# Designing a minibinder for a Bacillota kinase domain protein

The target, a phosphoribulokinase/uridine kinase domain-containing protein from Bacillota (possibly one domain of it): MQNIVTSISERIDCLRQVKTHLLIAIDGRCAAGKTSLAAQLQEKYDCNVIHMDHFFLRPQQRTQERLQMAGGNVDHERFLEEVLKPISAGKSFSYRPFDCKRQKLAEPISINPCAINIIEGSYSCHQKLWDYYDLRLFLTVDSQEQLRRIIIRDGVEKAELFRRQWIPLEERYFAEYKIAERCDACYIN

The starting design, a 67-residue minibinder: QNEYEELAEKLKSMSREEIVRFMKEMAENGADALVMFFMFGWLYSNGLEDLITQDEELQDLFELYYP

Predicted starting complex, target first:
């Protein structure tokens, strides 16, 4: 992880020489350590971190057509309007995370302007969001280690659900849109 | 063709007890997680989310899909 943080920091510092405002995506495989990586970058930089898992598809959007689209389970429309547009404008704003347990939007989270802004989570580099980012990063892990980490984190029963359903959905998105290949850098954690 | 529209029509025609039984059977028979996601969402959209809290097995299924 530290070598990855160092490499990404060099890219950020280089971009900051010519850009006063950075919007960075950390896409990648579940259990690859995206949240931990974003947290470590936030220790080093005064930056915002916004989590894509706050933007799961709302019940009324779950049509067959939408759920069959690669990346269709992320609410990219709401993410664009509530996050990417206001954060790019450099204003204070708030957004409402989707609470999966309650199946509705939760209380607002307030975001203040920062020069560096990190979006982390699988599907962050969705085609409709792609052009907003100054730097697009892909964090991955081998499949055996991925499952091992999910078992430790969530237990065997939930890990089986990930293996059978959630991981294949991510893999379809990565393959269909060549996400890793098109990102500016790819890191194995 | 539109499997989810057909599923919604089927659920709408069922009693509360039939819905609970059907959802548990679908999960037991290995229904796709997106199908289960849809059915749980349908309950919330139709004011039937109390069915989840009233059946221990259905609540366990819900928590499996929604931590």
């Amino acid at each position: 992880m530290q070598n990855i943080v160092t490499s990404i920091s060099e890219r950020i510092d280089c971009l900051r020489q010519v850009k006063t405002h950075l919007l960075i995506a950390i896409d990648g495989r579940c259990a690859a350590g995206k949240t931990s990586l974003a947290a470590q970058l936030q220790e080093k930089y005064d930056c915002n971190v916004i989590h894509m898992d706050h933007f799961f598809l709302r019940p009324q959007q779950r049509t067959q057509e939408r759920l069959q689209m690669a990346g269709g389970n992320v609410d990219h429309e709401r993410f664009l309007e509530e996050v990417l547009k206001p954060i790019s404008a450099g204003k204070s704003f708030s957004y409402r995370p989707f609470d999966c347990k309650r199946q509705k939007l939760a209380e607002p989270i307030s975001i203040n302007p920062c020069a560096i802004n990190i979006i982390e989570g699988s599907y962050s580099c969705h085609q409709k969001l792609w052009d907003y980012y100054d730097l697009r990063l892909f964090l991955t892990v081998d499949s055996q280690e991925q499952l091992r980490r999910i078992i430790i984190r969530d237990g065997v029963e939930k890990a089986e659900l990930f293996r059978r359903q959630w991981i294949p959905l991510e893999e379809r998105y990565f393959a269909e849109y060549k996400i890793a290949e098109r990102c500016d850098a790819c890191y194995i954690n | 063709q539109n499997e989810y529209e057909e599923l919604a029509e089927k659920l709408k025609s069922m009693s509360r007890e039939e819905i609970v039984r059907f959802m548990k059977e679908m999960a037991e028979n290995g229904a796709d997680a997106l199908v289960m996601f849809f059915m749980f969402g349908w309950l919330y959209s139709n004011g039937l989310e109390d069915l989840i809290t009233q059946d221990e097995e259905l609540q366990d299924l819900f928590e499996l899909y929604y931590p």

The target's site has three parts. One runs from Phe56 to Asn73, another is the loop from Cys100 to Gln103, and the third is a helical surface from Glu157 to Leu169. The binder meets them mainly through its N-terminus and helices 3 and 5.

All structures and binding outcomes here are computed rather than measured. Each mutant is compared with the parent sequence, meaning the best design so far.

## D32S and G41D

Binder Asp32, in a loop, grazes target Gln165, while Gly41 in helix 3 lies near target Pro59 and Arg62. How does predicted affinity change with D32S and G41D?

Prediction: It falls, and the parent sequence stays. The mutant cannot be placed reliably on the target. Aspartate may crowd the space that glycine leaves open, but either mutation could be responsible.

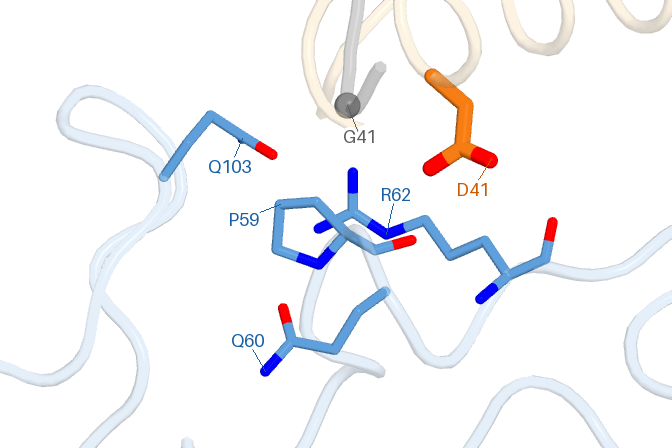
G41D with target Pro59, Gln60, Arg62 and Gln103; close-ups show the old side chain in gray, the new one in orange and target residues in blue. Only one of the repeated predictions is pictured each time, with dashes for its possible hydrogen bonds; the text follows the consensus of the predictions, so the two can differ.

## Y44T and F62E

Binder Tyr44 in helix 3 rests against target Arg102 and Gln103, and Phe62 in helix 5 against target Lys101. Do Y44T and F62E diminish predicted binding?

Prediction: No, it is essentially undiminished, though neither mutation is kept. Thr44 meets target Pro59 and Gln103, while Glu62 only skims the target's Cys100 loop. Contacts gained and lost elsewhere may balance out.

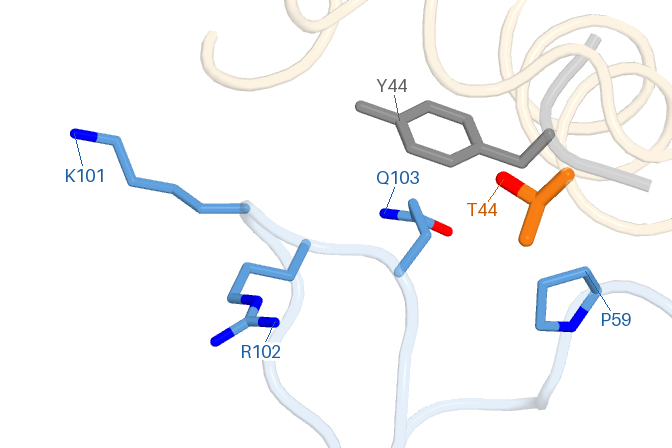
Y44T with target Pro59, Lys101, Arg102 and Gln103.

## F37W and Y65W

Binder Phe37 in helix 3 contacts target Phe56 and Trp166, and Tyr65 in helix 5 contacts target Leu161. Would F37W with Y65W be a gain or a loss for binding?

Prediction: A large computed gain, and both mutations are carried forward. Trp37 keeps the old partners, adds target Arg62, Leu67 and Asn73, and forms a backbone hydrogen bond with that arginine. Trp65 still meets only target Leu161. The larger ring at binder position 37 plausibly fills its space better, although neither mutation is tested alone.

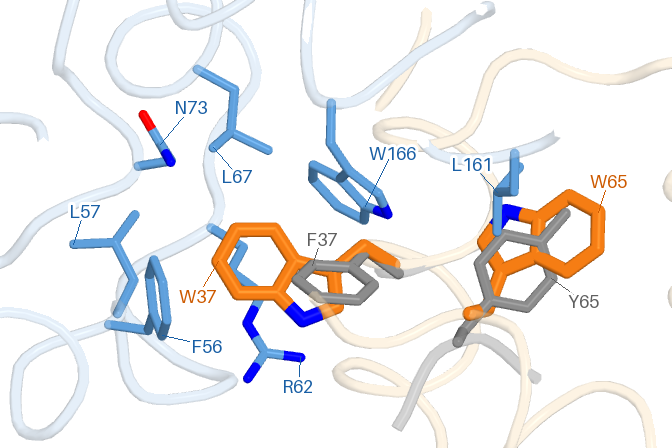
F37W and Y65W with target Phe56, Arg62, Leu67, Asn73, Leu161 and Trp166.

## S45I

Binder Ser45 in helix 3 scarcely reaches target Pro59 and Gln60. What is the expected effect of S45I?

Prediction: It is expected to enhance binding, and it joins the parent sequence. Ile45 sits against both target residues, although binder Trp37 loses contact with target Trp166. A larger, nonpolar side chain probably covers the proline ring better than serine can.

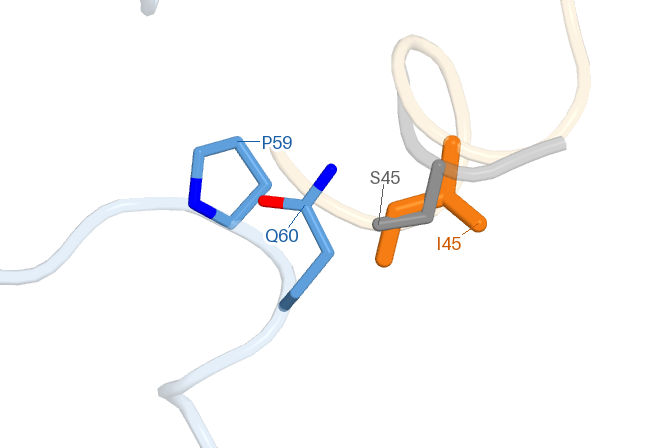
S45I with target Pro59 and Gln60.

## W65H

Binder Trp65 leans on target Leu161. Would W65H disrupt binding?

Prediction: No, modelled binding looks undisturbed, and the parent sequence retains Trp65. Histidine reaches the same leucine, so a smaller ring seems sufficient. This hints that the earlier gain owes more to F37W.

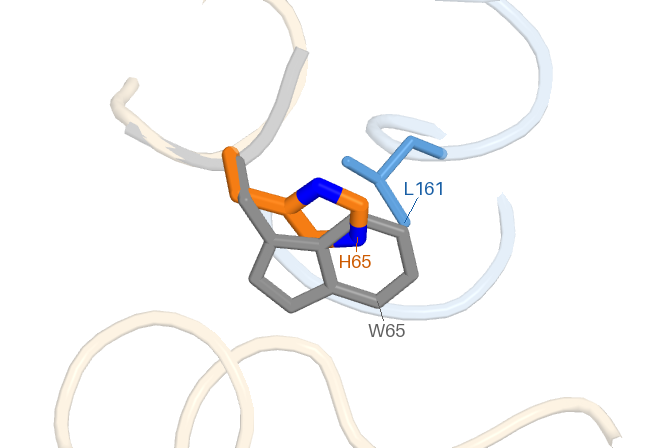
W65H with target Leu161.

## F38Q and D60R

Binder Phe38 in helix 3 brushes target Arg62, while Asp60 in helix 5 has no consistent partner. Does the mutant with F38Q and D60R outperform the parent sequence?

Prediction: No, it is predicted to underperform and is set aside. Gln38 hydrogen-bonds to the backbone of target Arg62 and contacts target Leu67, and Arg60 forms a salt bridge with target Glu157. However, binder Tyr4 loses its hold on target Thr63 and Gln64, which may outweigh these additions.

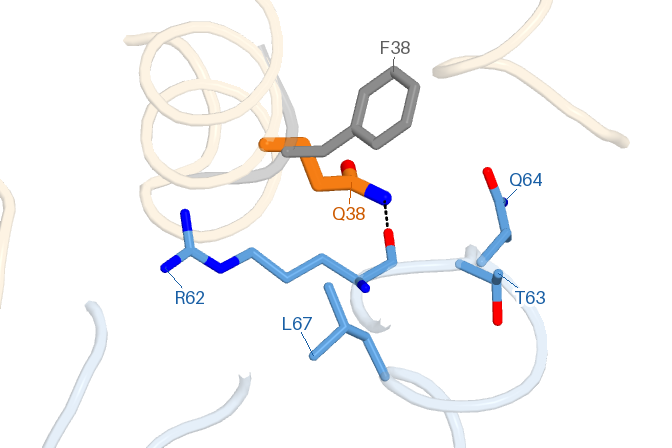
F38Q with target Arg62, Thr63, Gln64 and Leu67.

## D60R and Y66Q

Binder Asp60 makes no lasting target contact, and Tyr66 in the C-terminal loop lies against target Cys100. What happens to predicted affinity with D60R and Y66Q?

Prediction: It rises, and both mutations are kept. Arg60 again pairs with target Glu157, while Gln66 only grazes the target. A positive charge facing glutamate is a plausible benefit, which would implicate F38Q in the previous result, but Y66Q may also contribute.

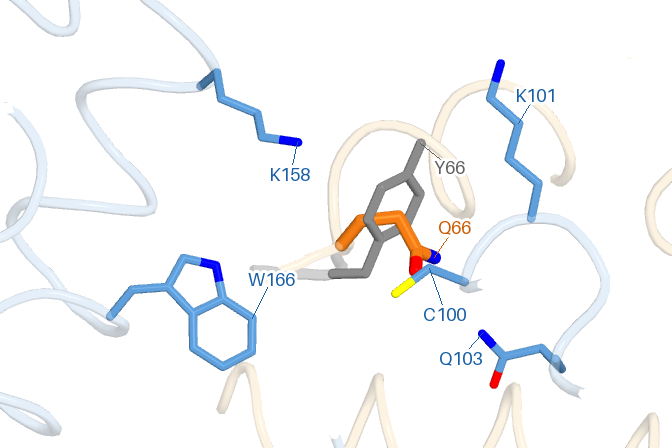
Y66Q with target Cys100, Gln103, Lys158 and Trp166.

## Y4A and Q66E

Binder Tyr4 in helix 1 covers target Thr63, Gln64 and Leu67, with a backbone hydrogen bond to that glutamine. Binder Gln66 lightly touches target Cys100, Gln103, Lys158 and Trp166. Is predicted binding diminished by Y4A and Q66E?

Prediction: Yes, greatly, so both are dropped. Ala4 holds only target Gln64, and Glu66 settles against target Cys100. Losing the tyrosine's broad surface is a likely cost, though the added charge could matter too.

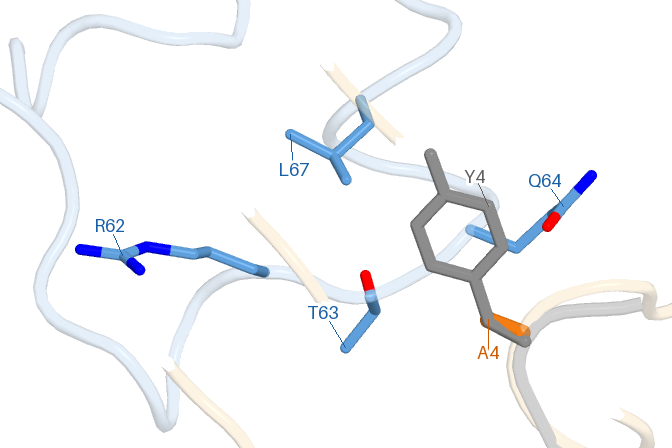
Y4A with target Arg62, Thr63, Gln64 and Leu67.

## A33V and Y44F

Binder Ala33 in helix 3 touches target Gln165 and Trp166, with a backbone hydrogen bond to the former. Binder Tyr44 contacts target Arg102 and Gln103 and hydrogen-bonds to the backbone of target Lys101. Would A33V with Y44F be a gain or a loss?

Prediction: Neither, in computed binding, and the parent sequence stands. Val33 reproduces alanine's contacts and Phe44 preserves the ring's packing, so the pair seems to add little. Binder Glu63 loses its backbone hydrogen bond with target Lys158, at no evident cost.

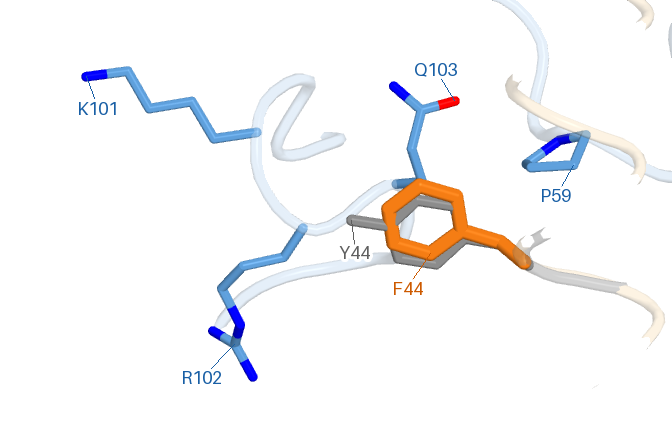
Y44F in the double mutant, with target Pro59, Lys101, Arg102 and Gln103.

## Y44F

Y44F alone removes the hydroxyl that links binder Tyr44 to the backbone of target Lys101. What effect on binding is expected?

Prediction: Essentially none is expected, and Tyr44 stays. Phe44 still lies against target Arg102 and Gln103, so the hydrogen bond appears dispensable. By comparison with the previous mutant, A33V also looks neutral.

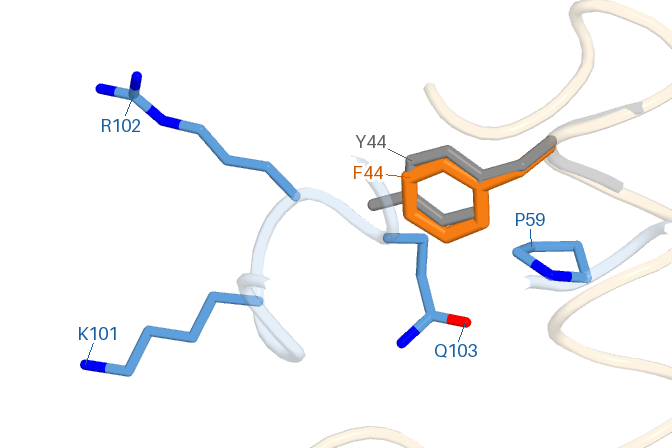
Y44F with target Pro59, Lys101, Arg102 and Gln103.

## G41V and L64H

Binder Gly41 just reaches target Pro59, Arg62 and Gln103, while Leu64 in helix 5 rests on target Glu157 and Lys158. Would G41V and L64H disrupt binding?

Prediction: Yes, predicted binding is severely disrupted, and neither is kept. No reliable bound arrangement emerges, so contacts cannot explain the loss. Both mutants that replace binder Gly41 share this behavior, suggesting tight space there, but each carries another mutation.

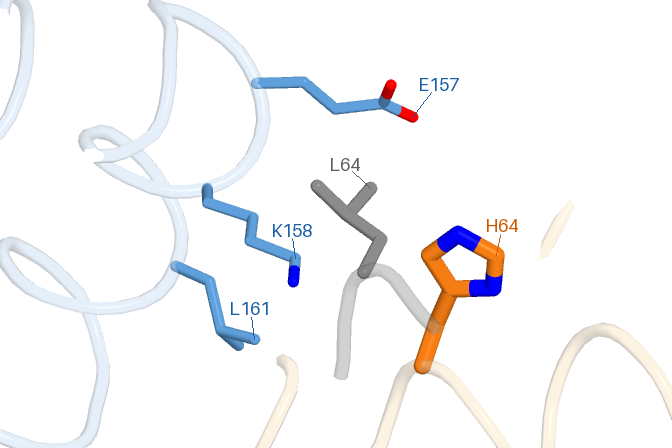
L64H with target Glu157, Lys158 and Leu161.

## L64N

L64N puts a polar side chain of similar size where binder Leu64 meets target Glu157 and Lys158. Does this mutant outperform the parent sequence?

Prediction: No, its modelled binding is far weaker, so Leu64 stays. Asn64 only skims target Lys158 and Leu161. Distant contacts also shift, with binder Glu3 and Tyr4 losing backbone hydrogen bonds to target Gln64. Leucine probably suits the nonpolar stems of its charged neighbors and helps seat the whole binder.

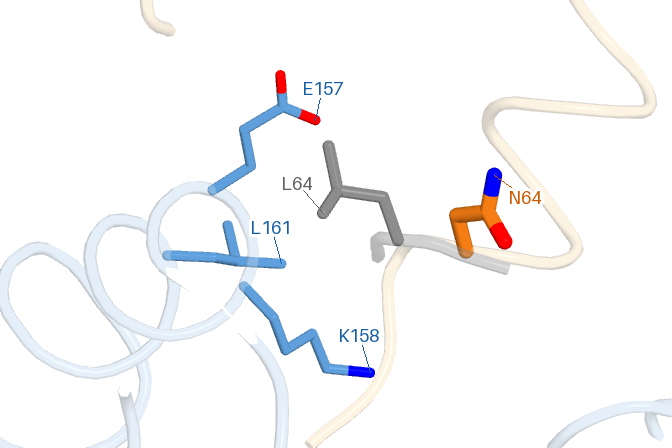
L64N with target Glu157, Lys158 and Leu161.

## L34V and Y44R

Binder Leu34 in helix 3 spans target Leu67, Trp166 and Leu169, while binder Tyr44 lies along target Lys101 to Gln103. How does predicted affinity respond to L34V and Y44R?

Prediction: It falls sharply, and both are discarded. The shorter Val34 retains only target Leu67. Arg44 contacts target Pro59 and Gln103 but brings its positive charge near target Lys104. Lost hydrophobic contact and charge repulsion could each contribute.

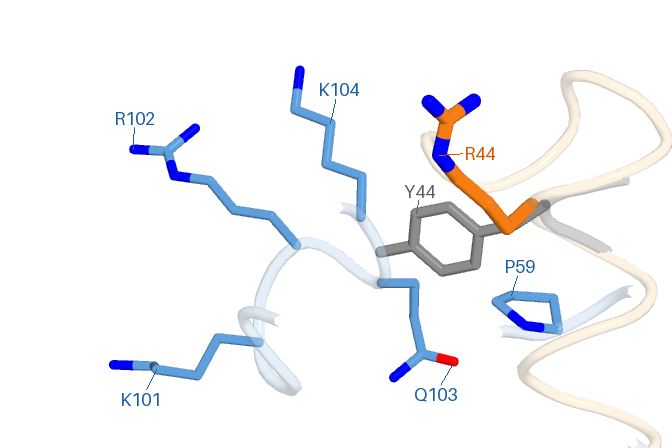
Y44R with target Pro59, Arg102, Gln103 and Lys104.

## W37Q and F62V

Binder Trp37 nestles among target Phe56, Leu57, Arg62, Leu67 and Asn73, and binder Phe62 contacts target Lys101 and Gln103. Is predicted binding diminished by W37Q and F62V?

Prediction: Yes, by a wide margin, and the parent sequence is unchanged. Gln37 keeps only target Phe56 and the backbone hydrogen bond with target Arg62, while Val62 keeps only target Lys101. Removing the indole probably leaves a gap, though the two effects are not separated.

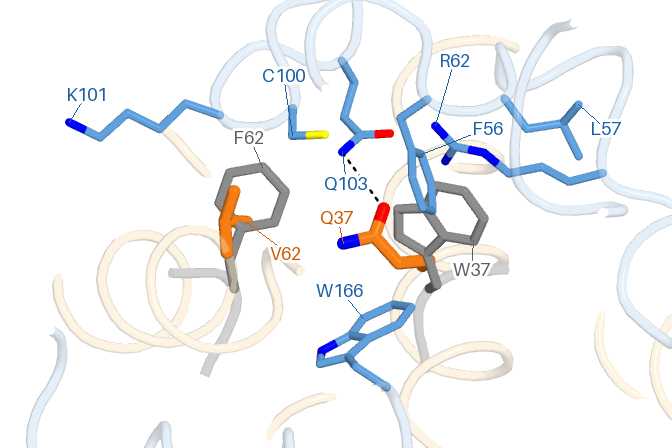
W37Q and F62V with target Phe56, Leu57, Arg62, Lys101 and Gln103.

## F62M

The ring of binder Phe62 lies against target Lys101 and Gln103. Would F62M be a gain or a loss for binding?

Prediction: A predicted loss, so Phe62 stays. Met62 contacts only target Lys101, and binder Tyr44 loses its hydrogen bond to that residue. These changes do not fully explain the result: Y44F tolerates losing the bond, and F62E with Y44T tolerates losing the ring in the starting design. The preference may depend on the surrounding sequence.

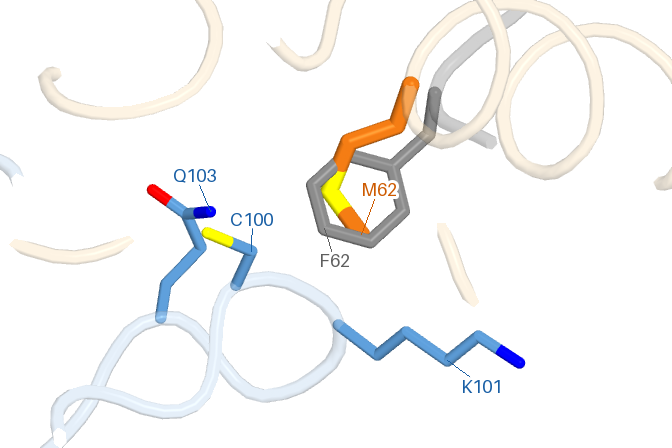
F62M with target Cys100, Lys101 and Gln103.

## R60S and E63Y

In binder helix 5, Arg60 pairs with target Glu157, and Glu63 makes a backbone hydrogen bond with target Lys158. What is the expected effect of R60S and E63Y?

Prediction: They are expected to diminish binding greatly, and neither is adopted. Ser60 has no stable partner, and Tyr63 lies against target Lys101, Arg102 and Gln103. Binder Glu3 and Tyr4 also lose their backbone hydrogen bonds to target Gln64. The missing salt bridge, a shift caused by the tyrosine, or both may be responsible.

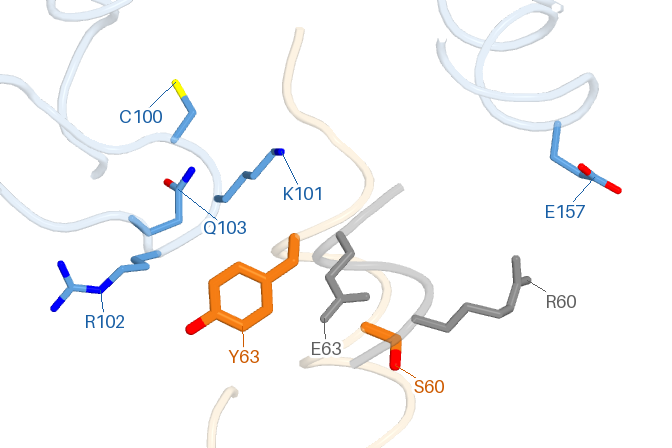
R60S and E63Y with target Lys101, Arg102, Gln103 and Glu157.

## The final design

The best design overall carries F37W, S45I, D60R, Y65W and Y66Q. It is predicted to bind far better than the starting design, and its interface is modelled with confidence.

Final sequence: QNEYEELAEKLKSMSREEIVRFMKEMAENGADALVMWFMFGWLYINGLEDLITQDEELQRLFELWQP

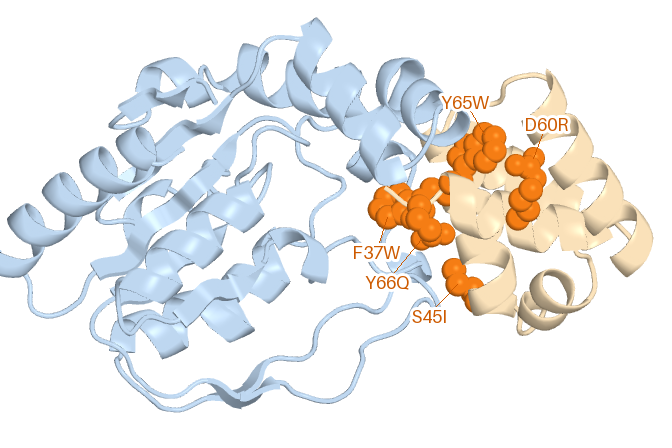
The final complex, with the target in pale blue, the binder in pale orange and side chains that differ from the start as orange spheres.

## What this target wants from a binder

The predictions favor a hydrophobic face on binder helix 3: tryptophan at 37 beside target Phe56 and Arg62, leucine at 34 reaching target Trp166 and Leu169, and isoleucine at 45 over target Pro59. On helix 5, they favor leucine at 64 against target Glu157 and Lys158, phenylalanine over methionine at 62, and arginine at 60 opposite target Glu157. Binder Tyr4 appears to secure the edge around target Gln64. Single mutations support the choices at binder positions 45, 62 and 64; the rest are inferred from pairs.

Binder positions 33, 44 and 65 tolerate some variation. The predictions argue against shrinking the main hydrophobic side chains or making position 64 polar. More tentatively, they favor keeping glycine at 41 and keeping positive charge away from target Lys104.